# Substitutions in a nanobody directed at a NIPSNAP family protein

The target was a NIPSNAP family protein, possibly a single domain of it. Its site combined helices rich in basic and aromatic residues with neighbouring strands and a loop.

Target sequence: MAIFEAESWFPIQGKEAEHDAAMQNFLKWVGAHRHLFKEWKSLRYYVKEIAGPNSGRHFIVWEYEDLASFEAYKKRRRDYPGPYAEYKKNDPYHLGVMDHRNMEVEIWYEIDRPLWLE

Starting nanobody (VHH): QLQLQESGPGLVKPSETLSLTCTVSGGSVSSGGFDRGWIRQPPGKGLEWIGDILFLRITDYNPSLENRVTISVDTSKNQFSLKLSSVTAADTAVYYCARGVGSFGDPDDFDVRGQGTLVTVSS

Here is the predicted structure of the unmutated complex.
């Protein structure tokens, strides 16, 4: 059963340009190192356009094949001083451009296919 | 607003088990996606990551401590806990509970932490 990790945040006020540059660099870095992220079946990056108090909120959704894939990835990236130490340097979460006070993290499961409208 | 508060005995005898609880308020311990963990600072030394638990079930521990440490969650009390067995004087430290996203085993990865509680290991 596929799972989705959804992480959302506002950029730090006054650091929007730095945040956007960090996001571009992050996506470029990931694209150049895809072999490190084999469990990521998809990554989609959005901004909430019209969402009341959440208008302008950024979010990413990662897709994993199952919970075991999610767990395997999270454990493997703690291989210090391996290649994930360099990933950490390119992760906007650690670069002082995201407002952690209002950050939200969610885990979603797909609903059974018989419930889908097709 | 989210707050974390450590509780437990401030004095533990050598060879016994250190047991601490973190009470979460202003939020839920069962909120998905966050790492909930423990860090410590021995007197006169830097912060050390002890371990964390993600999604209420995915544990990861500092390799130097992993054979003695257990982190668990009690959703009914909105708490998570640390047990460190077979303690020695080297385990004397200020212990902090903490929350973060995408921990890499670095104490600085946590974005919210408690005020800390001193635990002394002494006979």
């Amino acid at each position: 059963m596929a799972i989705f990790e959804a992480e959302s945040w506002f950029p730090i006020q006054g650091k929007e340009a730095e945040h956007d540059a960090a996001m571009q660099n992050f996506l470029k870095w990931v694209g150049a190192h895809r072999h490190l992220f084999k469990e990521w079946k998809s990554l989609r990056y959005y901004v909430k356009e019209i969402a009341g108090p959440n208008s302008g909120r950024h979010f990413i959704v990662w897709e994993y094949e199952d919970l075991a894939s999610f767990e395997a990835y999270k454990k493997r990236r703690r291989d210090y001083p391996g290649p994930y130490a360099e990933y950490k340097k390119n992760d906007p979460y650690h670069l002082g451009v995201m407002d952690h006070r209002n950050m939200e993290v969610e885990i979603w499961y797909e609903i059974d296919r018989p419930l889908w409208l097709e | 607003q989210l707050q974390l508060q450590e509780s437990g005995p401030g004095l533990v005898k050598p060879s016994e088990t250190l047991s601490l609880t973190c009470t979460v308020s202003g939020g839920s311990v069962s909120s998905g996606g966050f790492d909930r963990g423990w860090i410590r600072q021995p007197p006169g030394k830097g912060l050390e990551w002890i371990g964390d638990i993600l999604f209420l079930r995915i544990t990861d521990y500092n390799p130097s401590l992993e054979n003695r440490v257990t982190i668990s969650v009690d959703t009914s009390k909105n708490q998570f806990s640390l047990k460190l067995s077979s303690v020695t004087a080297a385990d004397t430290a200020v212990y902090y509970c903490a929350r973060g996203v995408g921990s890499f085993g670095d104490p600085d990865d946590f974005d919210v932490r408690g005020q800390g509680t001193l635990v002394t290991v002494s006979s």

Numbering runs sequentially along each chain, without an antibody scheme. All structures and outcomes were computed predictions, untested by experiment.

In the starting model, the nanobody's CDR1 loop touched target V105, CDR2 lay along the helical stretch from target L67 to R78, and CDR3 reached target R77, K88, Y93 and H100. Each mutant was made from, and compared with, the best design so far, called the reference.

1. G105R with D111H was predicted to strengthen binding greatly, and this mutant became the reference. In CDR3, D111 had hydrogen-bonded to target Y93 and rested against target H100, whereas H111 both packed against and hydrogen-bonded to H100. R105 only grazed target R78. The contacts pointed to position 111, although neither substitution was tested alone.

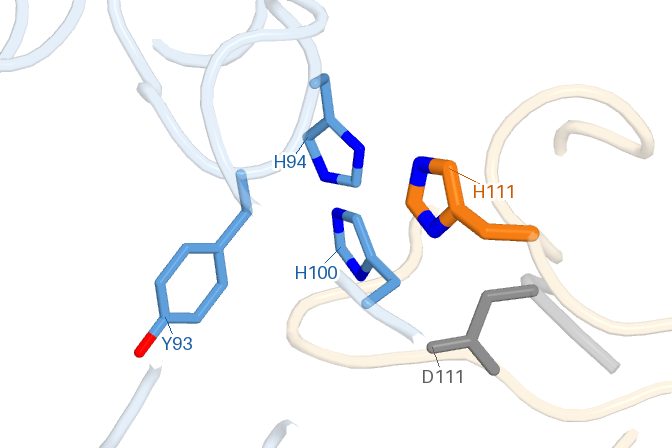
D111H beside target Y93, H94 and H100, with the old side chain gray, the new one orange and target residues blue. Throughout, dashed lines are the polar contacts of just the one model drawn; only those that persist from model to model count as bonds in the text.

2. Predicted affinity decreased with R57G, S103M and F104H. Glycine removed the CDR2 salt bridge to target E71, and M103 lost serine's backbone hydrogen bonds to target R77 and R78. H104 bonded to the backbone of target R77 but gave up phenylalanine's packing against target Y87 and H94. Any of these losses could have contributed.

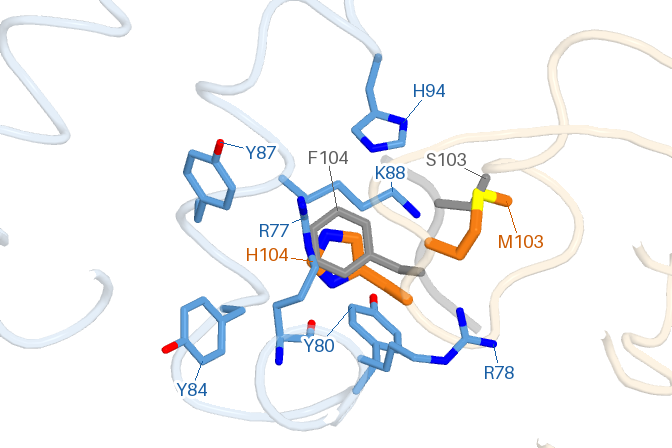
F104H and S103M with target R77, R78, Y84 and K88.

3. The R99Q, F104I mutant had lower predicted affinity. Glutamine did not keep arginine's hydrogen bond to the backbone of target H100. F104 had lain against target R77, Y87, K88 and H94, of which the smaller, branched isoleucine reached only K88. CDR3 thus appeared to loosen in two places.

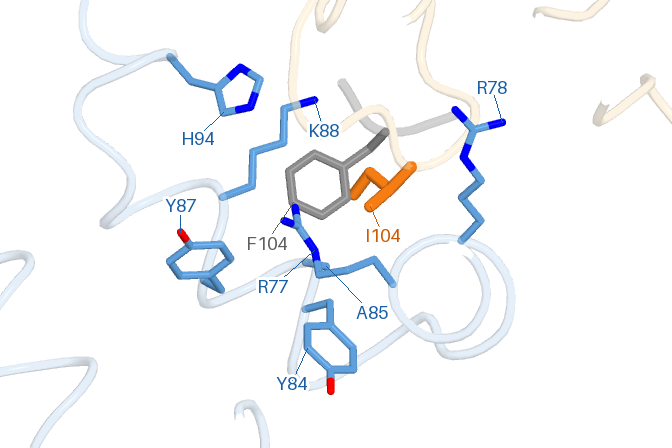
F104I with target R77, Y87, K88 and H94.

4. G32A, S103T and F104M left predicted affinity about the same, and the reference was retained. In CDR1, A32 exchanged a backbone hydrogen bond with target V105 for packing against target I107. T103 hydrogen-bonded to target R78, and the flexible M104 lay against target Y84 and K88. The new contacts may have roughly offset those lost.

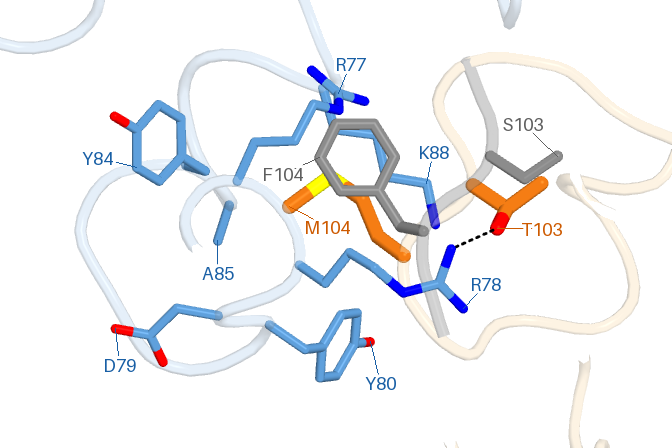
F104M and S103T with target R77, R78, Y84 and K88.

5. G32K with S103G was predicted to destabilize the complex severely. G32 had made a backbone hydrogen bond to target V105, as had S103 to target R77 and R78. The mutant could not be placed reliably on the target, so no new contacts were available to explain the result.

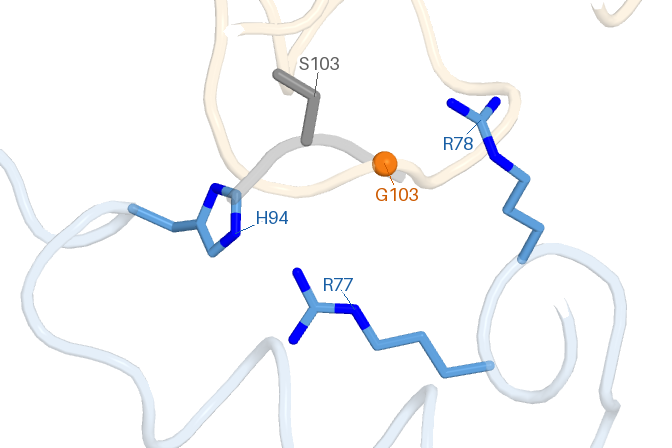
S103G with target R77, R78 and H94.

6. With S31T and D106S, predicted affinity was lower. T31 added only a glancing contact with target V105, while neutral S106 could not keep aspartate's salt bridge to target K88. Binder D108 paired with that lysine instead, apparently without making up the loss.

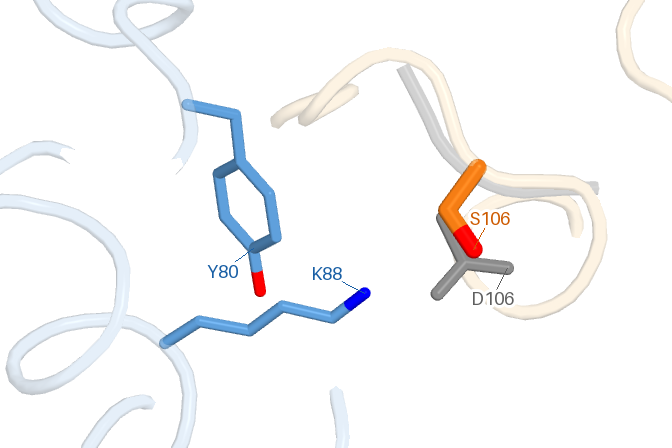
D106S with target Y80 and K88.

7. D106Y and H111T together were predicted to weaken binding. Y106 packed against target Y80 in place of the salt bridge to target K88, which again passed to binder D108. T111 kept both kinds of contact with target H100 and added a hydrogen bond to target Y93, making the missing charge at 106 the likelier cause.

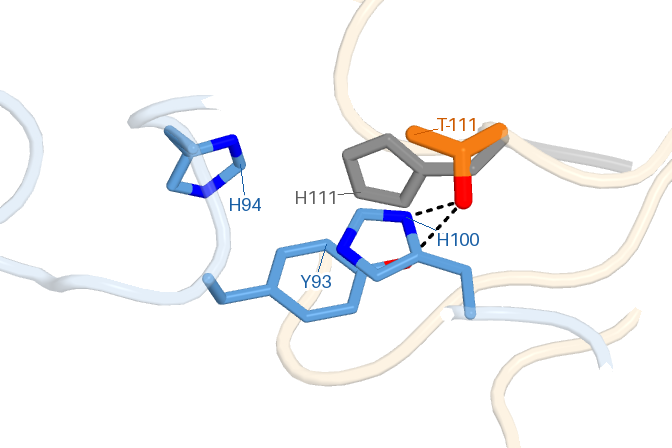
H111T with target Y93, H94 and H100.

8. Combining F55S with F104H decreased predicted affinity. In CDR2, F55 had covered a hydrophobic patch of target F70, V105 and I107, but the small, polar serine merely brushed target E71. H104 hydrogen-bonded to target R77 and again lacked contact with target Y87 and H94. Lost nonpolar packing was a plausible cost at either position.

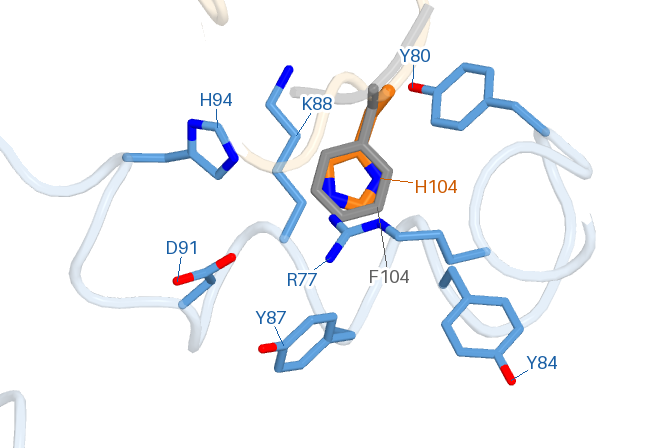
F104H with target R77, Y84, Y87, K88 and H94.

9. Predicted affinity was essentially unchanged by G32H, I58L and F104Y, which were not carried forward. H32 lost the backbone bond to target V105, and L58 in CDR2 kept target E71 and K75 but lost F70. Y104 preserved most of the ring's packing and added hydrogen bonds to target R77 and D91, perhaps balancing those losses.

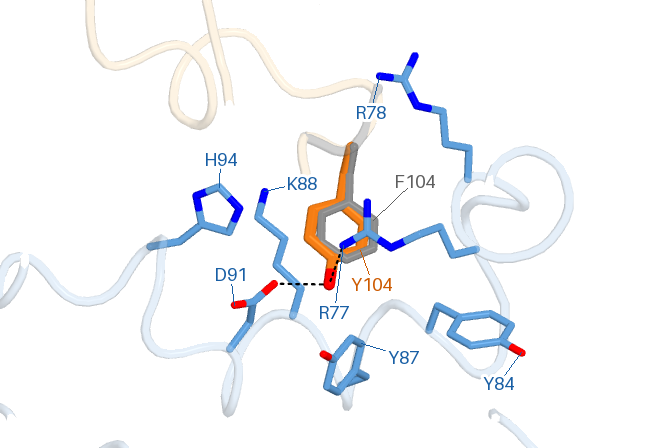
F104Y with target R77, K88, D91 and H94.

10. The S103N, F104G, H111P mutant had higher predicted affinity and became the reference. Glycine gave up the packing of F104, but N103 engaged target R77 through packing and both backbone and side-chain hydrogen bonds. P111 lost histidine's hydrogen bond and set its nonpolar ring against target Y93 and H100. Binder R105 also gained a salt bridge to target D79. A ring at 104 therefore seemed dispensable when the rest of CDR3 compensated.

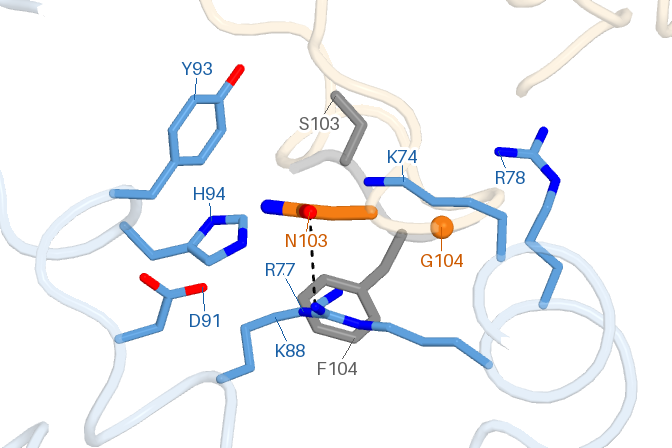
S103N and F104G with target K74, R77, R78 and K88.

11. R57N, R99M and D106W were predicted to destabilize the complex. Each removed a charged side chain, eliminating, respectively, the salt bridge to target E71, the hydrogen bond to the backbone of target H100 and the salt bridge to target K88. A new hydrogen bond from W106 to target D79 was apparently insufficient compensation.

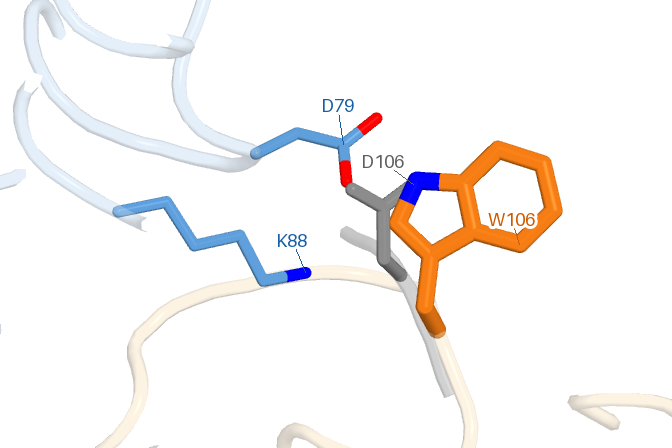
D106W with target D79 and K88.

12. Predicted affinity decreased sharply with D52G, D106F and D109N. D52 in CDR2 had paired with target R78, and D106 and D109 with target K88. G52 made no lasting contact, F106 leaned on target D79, and N109 hydrogen-bonded to target Y93 and H94. Stripping three carboxylates from a surface facing basic residues probably accounted for the size of the drop.

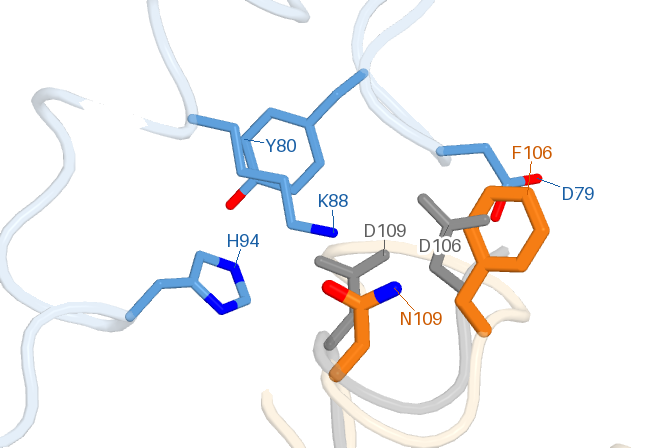
D109N and D106F with target D79, Y80, K88 and H94.

13. R105S with P111D gave much lower predicted affinity. R105 had paired with target D79 and packed against target R78 despite their like charges, while P111 had rested on target Y93 and H100. No dependable binding geometry emerged for the mutant, leaving the cause uncertain. The result did mirror mutant 1, in which arginine entered at 105 and aspartate left 111.

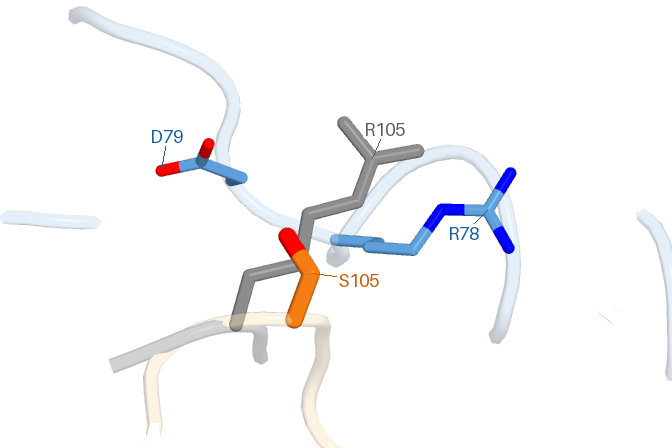
R105S with target R78 and D79.

14. N103S and V112Y were predicted to weaken binding greatly. S103 touched target Y93 instead of holding target R77, and the salt bridge from binder R105 to target D79 disappeared. The bulkier Y112 kept valine's contact with target R101 but not with H100. Because serine had occupied 103 in earlier references, any cost it carried probably depended on the surrounding loop, and the tyrosine could equally have been responsible.

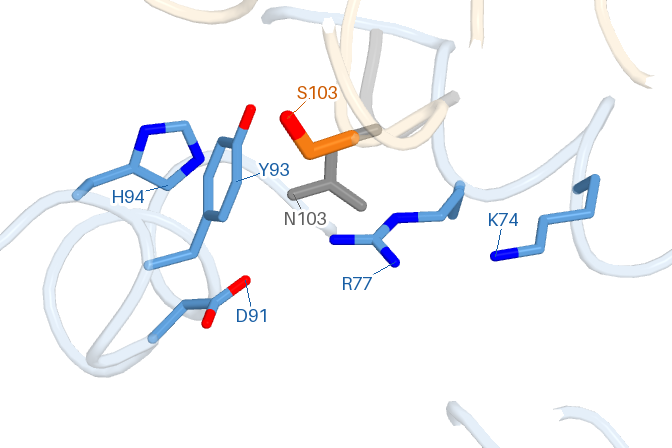
N103S with target K74, R77 and Y93.

15. Predicted affinity increased with V101F and G104F, and this mutant became the reference. V101 had packed only against target Y93, whereas the larger F101 also reached target E7, M103 and V105. The restored F104 lay against target R77, Y84 and K88, and binder D35 gained a salt bridge to target K74. These gains seemingly outweighed the loss of the hydrogen bonds from binder N103 to target R77 and the salt bridge from binder D109 to target K88.

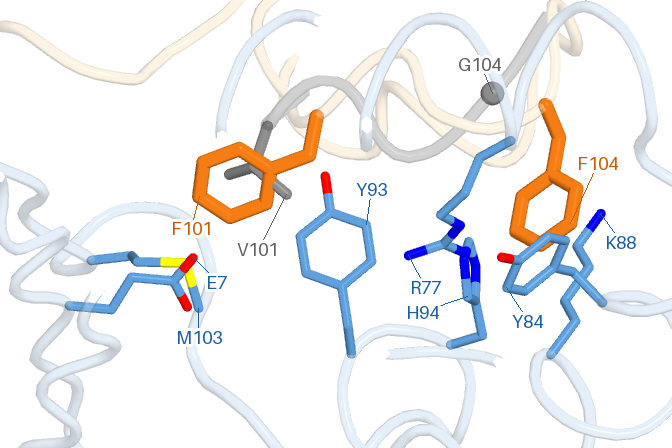
V101F and G104F with target E7, R77, Y84, K88, Y93 and M103.

16. For R57K with F101Y, predicted affinity was much lower. K57 preserved the salt bridge to target E71. Y101 hydrogen-bonded to target E5 and E7 but lost the packing against target M103 and V105, and binder D35 parted from target K74. The hydroxyl may have drawn the ring away from its nonpolar partners, although an effect of R57K could not be excluded.

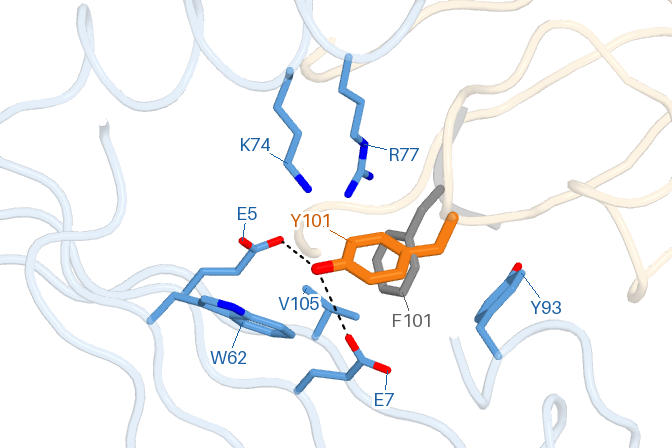
F101Y with target E5, E7, K74, Y93 and V105.

Mutant 15 was the best design overall, with much higher predicted affinity than the start and a confidently modelled interface. It differed from the start by V101F, S103N, G105R and D111P, all in CDR3.

Final nanobody: QLQLQESGPGLVKPSETLSLTCTVSGGSVSSGGFDRGWIRQPPGKGLEWIGDILFLRITDYNPSLENRVTISVDTSKNQFSLKLSSVTAADTAVYYCARGFGNFRDPDDFPVRGQGTLVTVSS

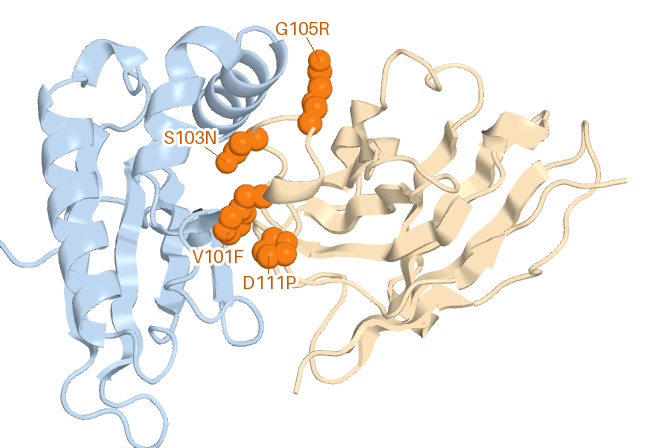
The whole final complex, with the target pale blue, the binder pale orange and side chains that differ from the start as orange spheres.

The predictions favored a binder that met this target's basic helices with acidic side chains: D35, D52 and D60 around target K74 and R78, and D106 and D108 at target K88. They also favored aromatic rings over its nonpolar surfaces, with F34 and F101 on target M103 and V105, and F55 on target L67, F70 and I107. Binder P111 and V112 supplied compact packing around target H100, and N103 supplied a polar side chain beside target K74 and R77. Binder R57, R99 and R105 engaged target E71, the H100 backbone and D79, respectively. Binder position 104 was more permissive, with methionine, tyrosine or glycine tolerated in particular combinations.

Since substitutions always came in groups, their individual effects remained inferences. Within that limit, the predictions argued against removing the binder's interface carboxylates, especially D106, or replacing its arginines at 57, 99 and 105. They also disfavored the combinations that placed lysine at 32, serine at 55, aspartate at 111, or tyrosine at 101 or 112.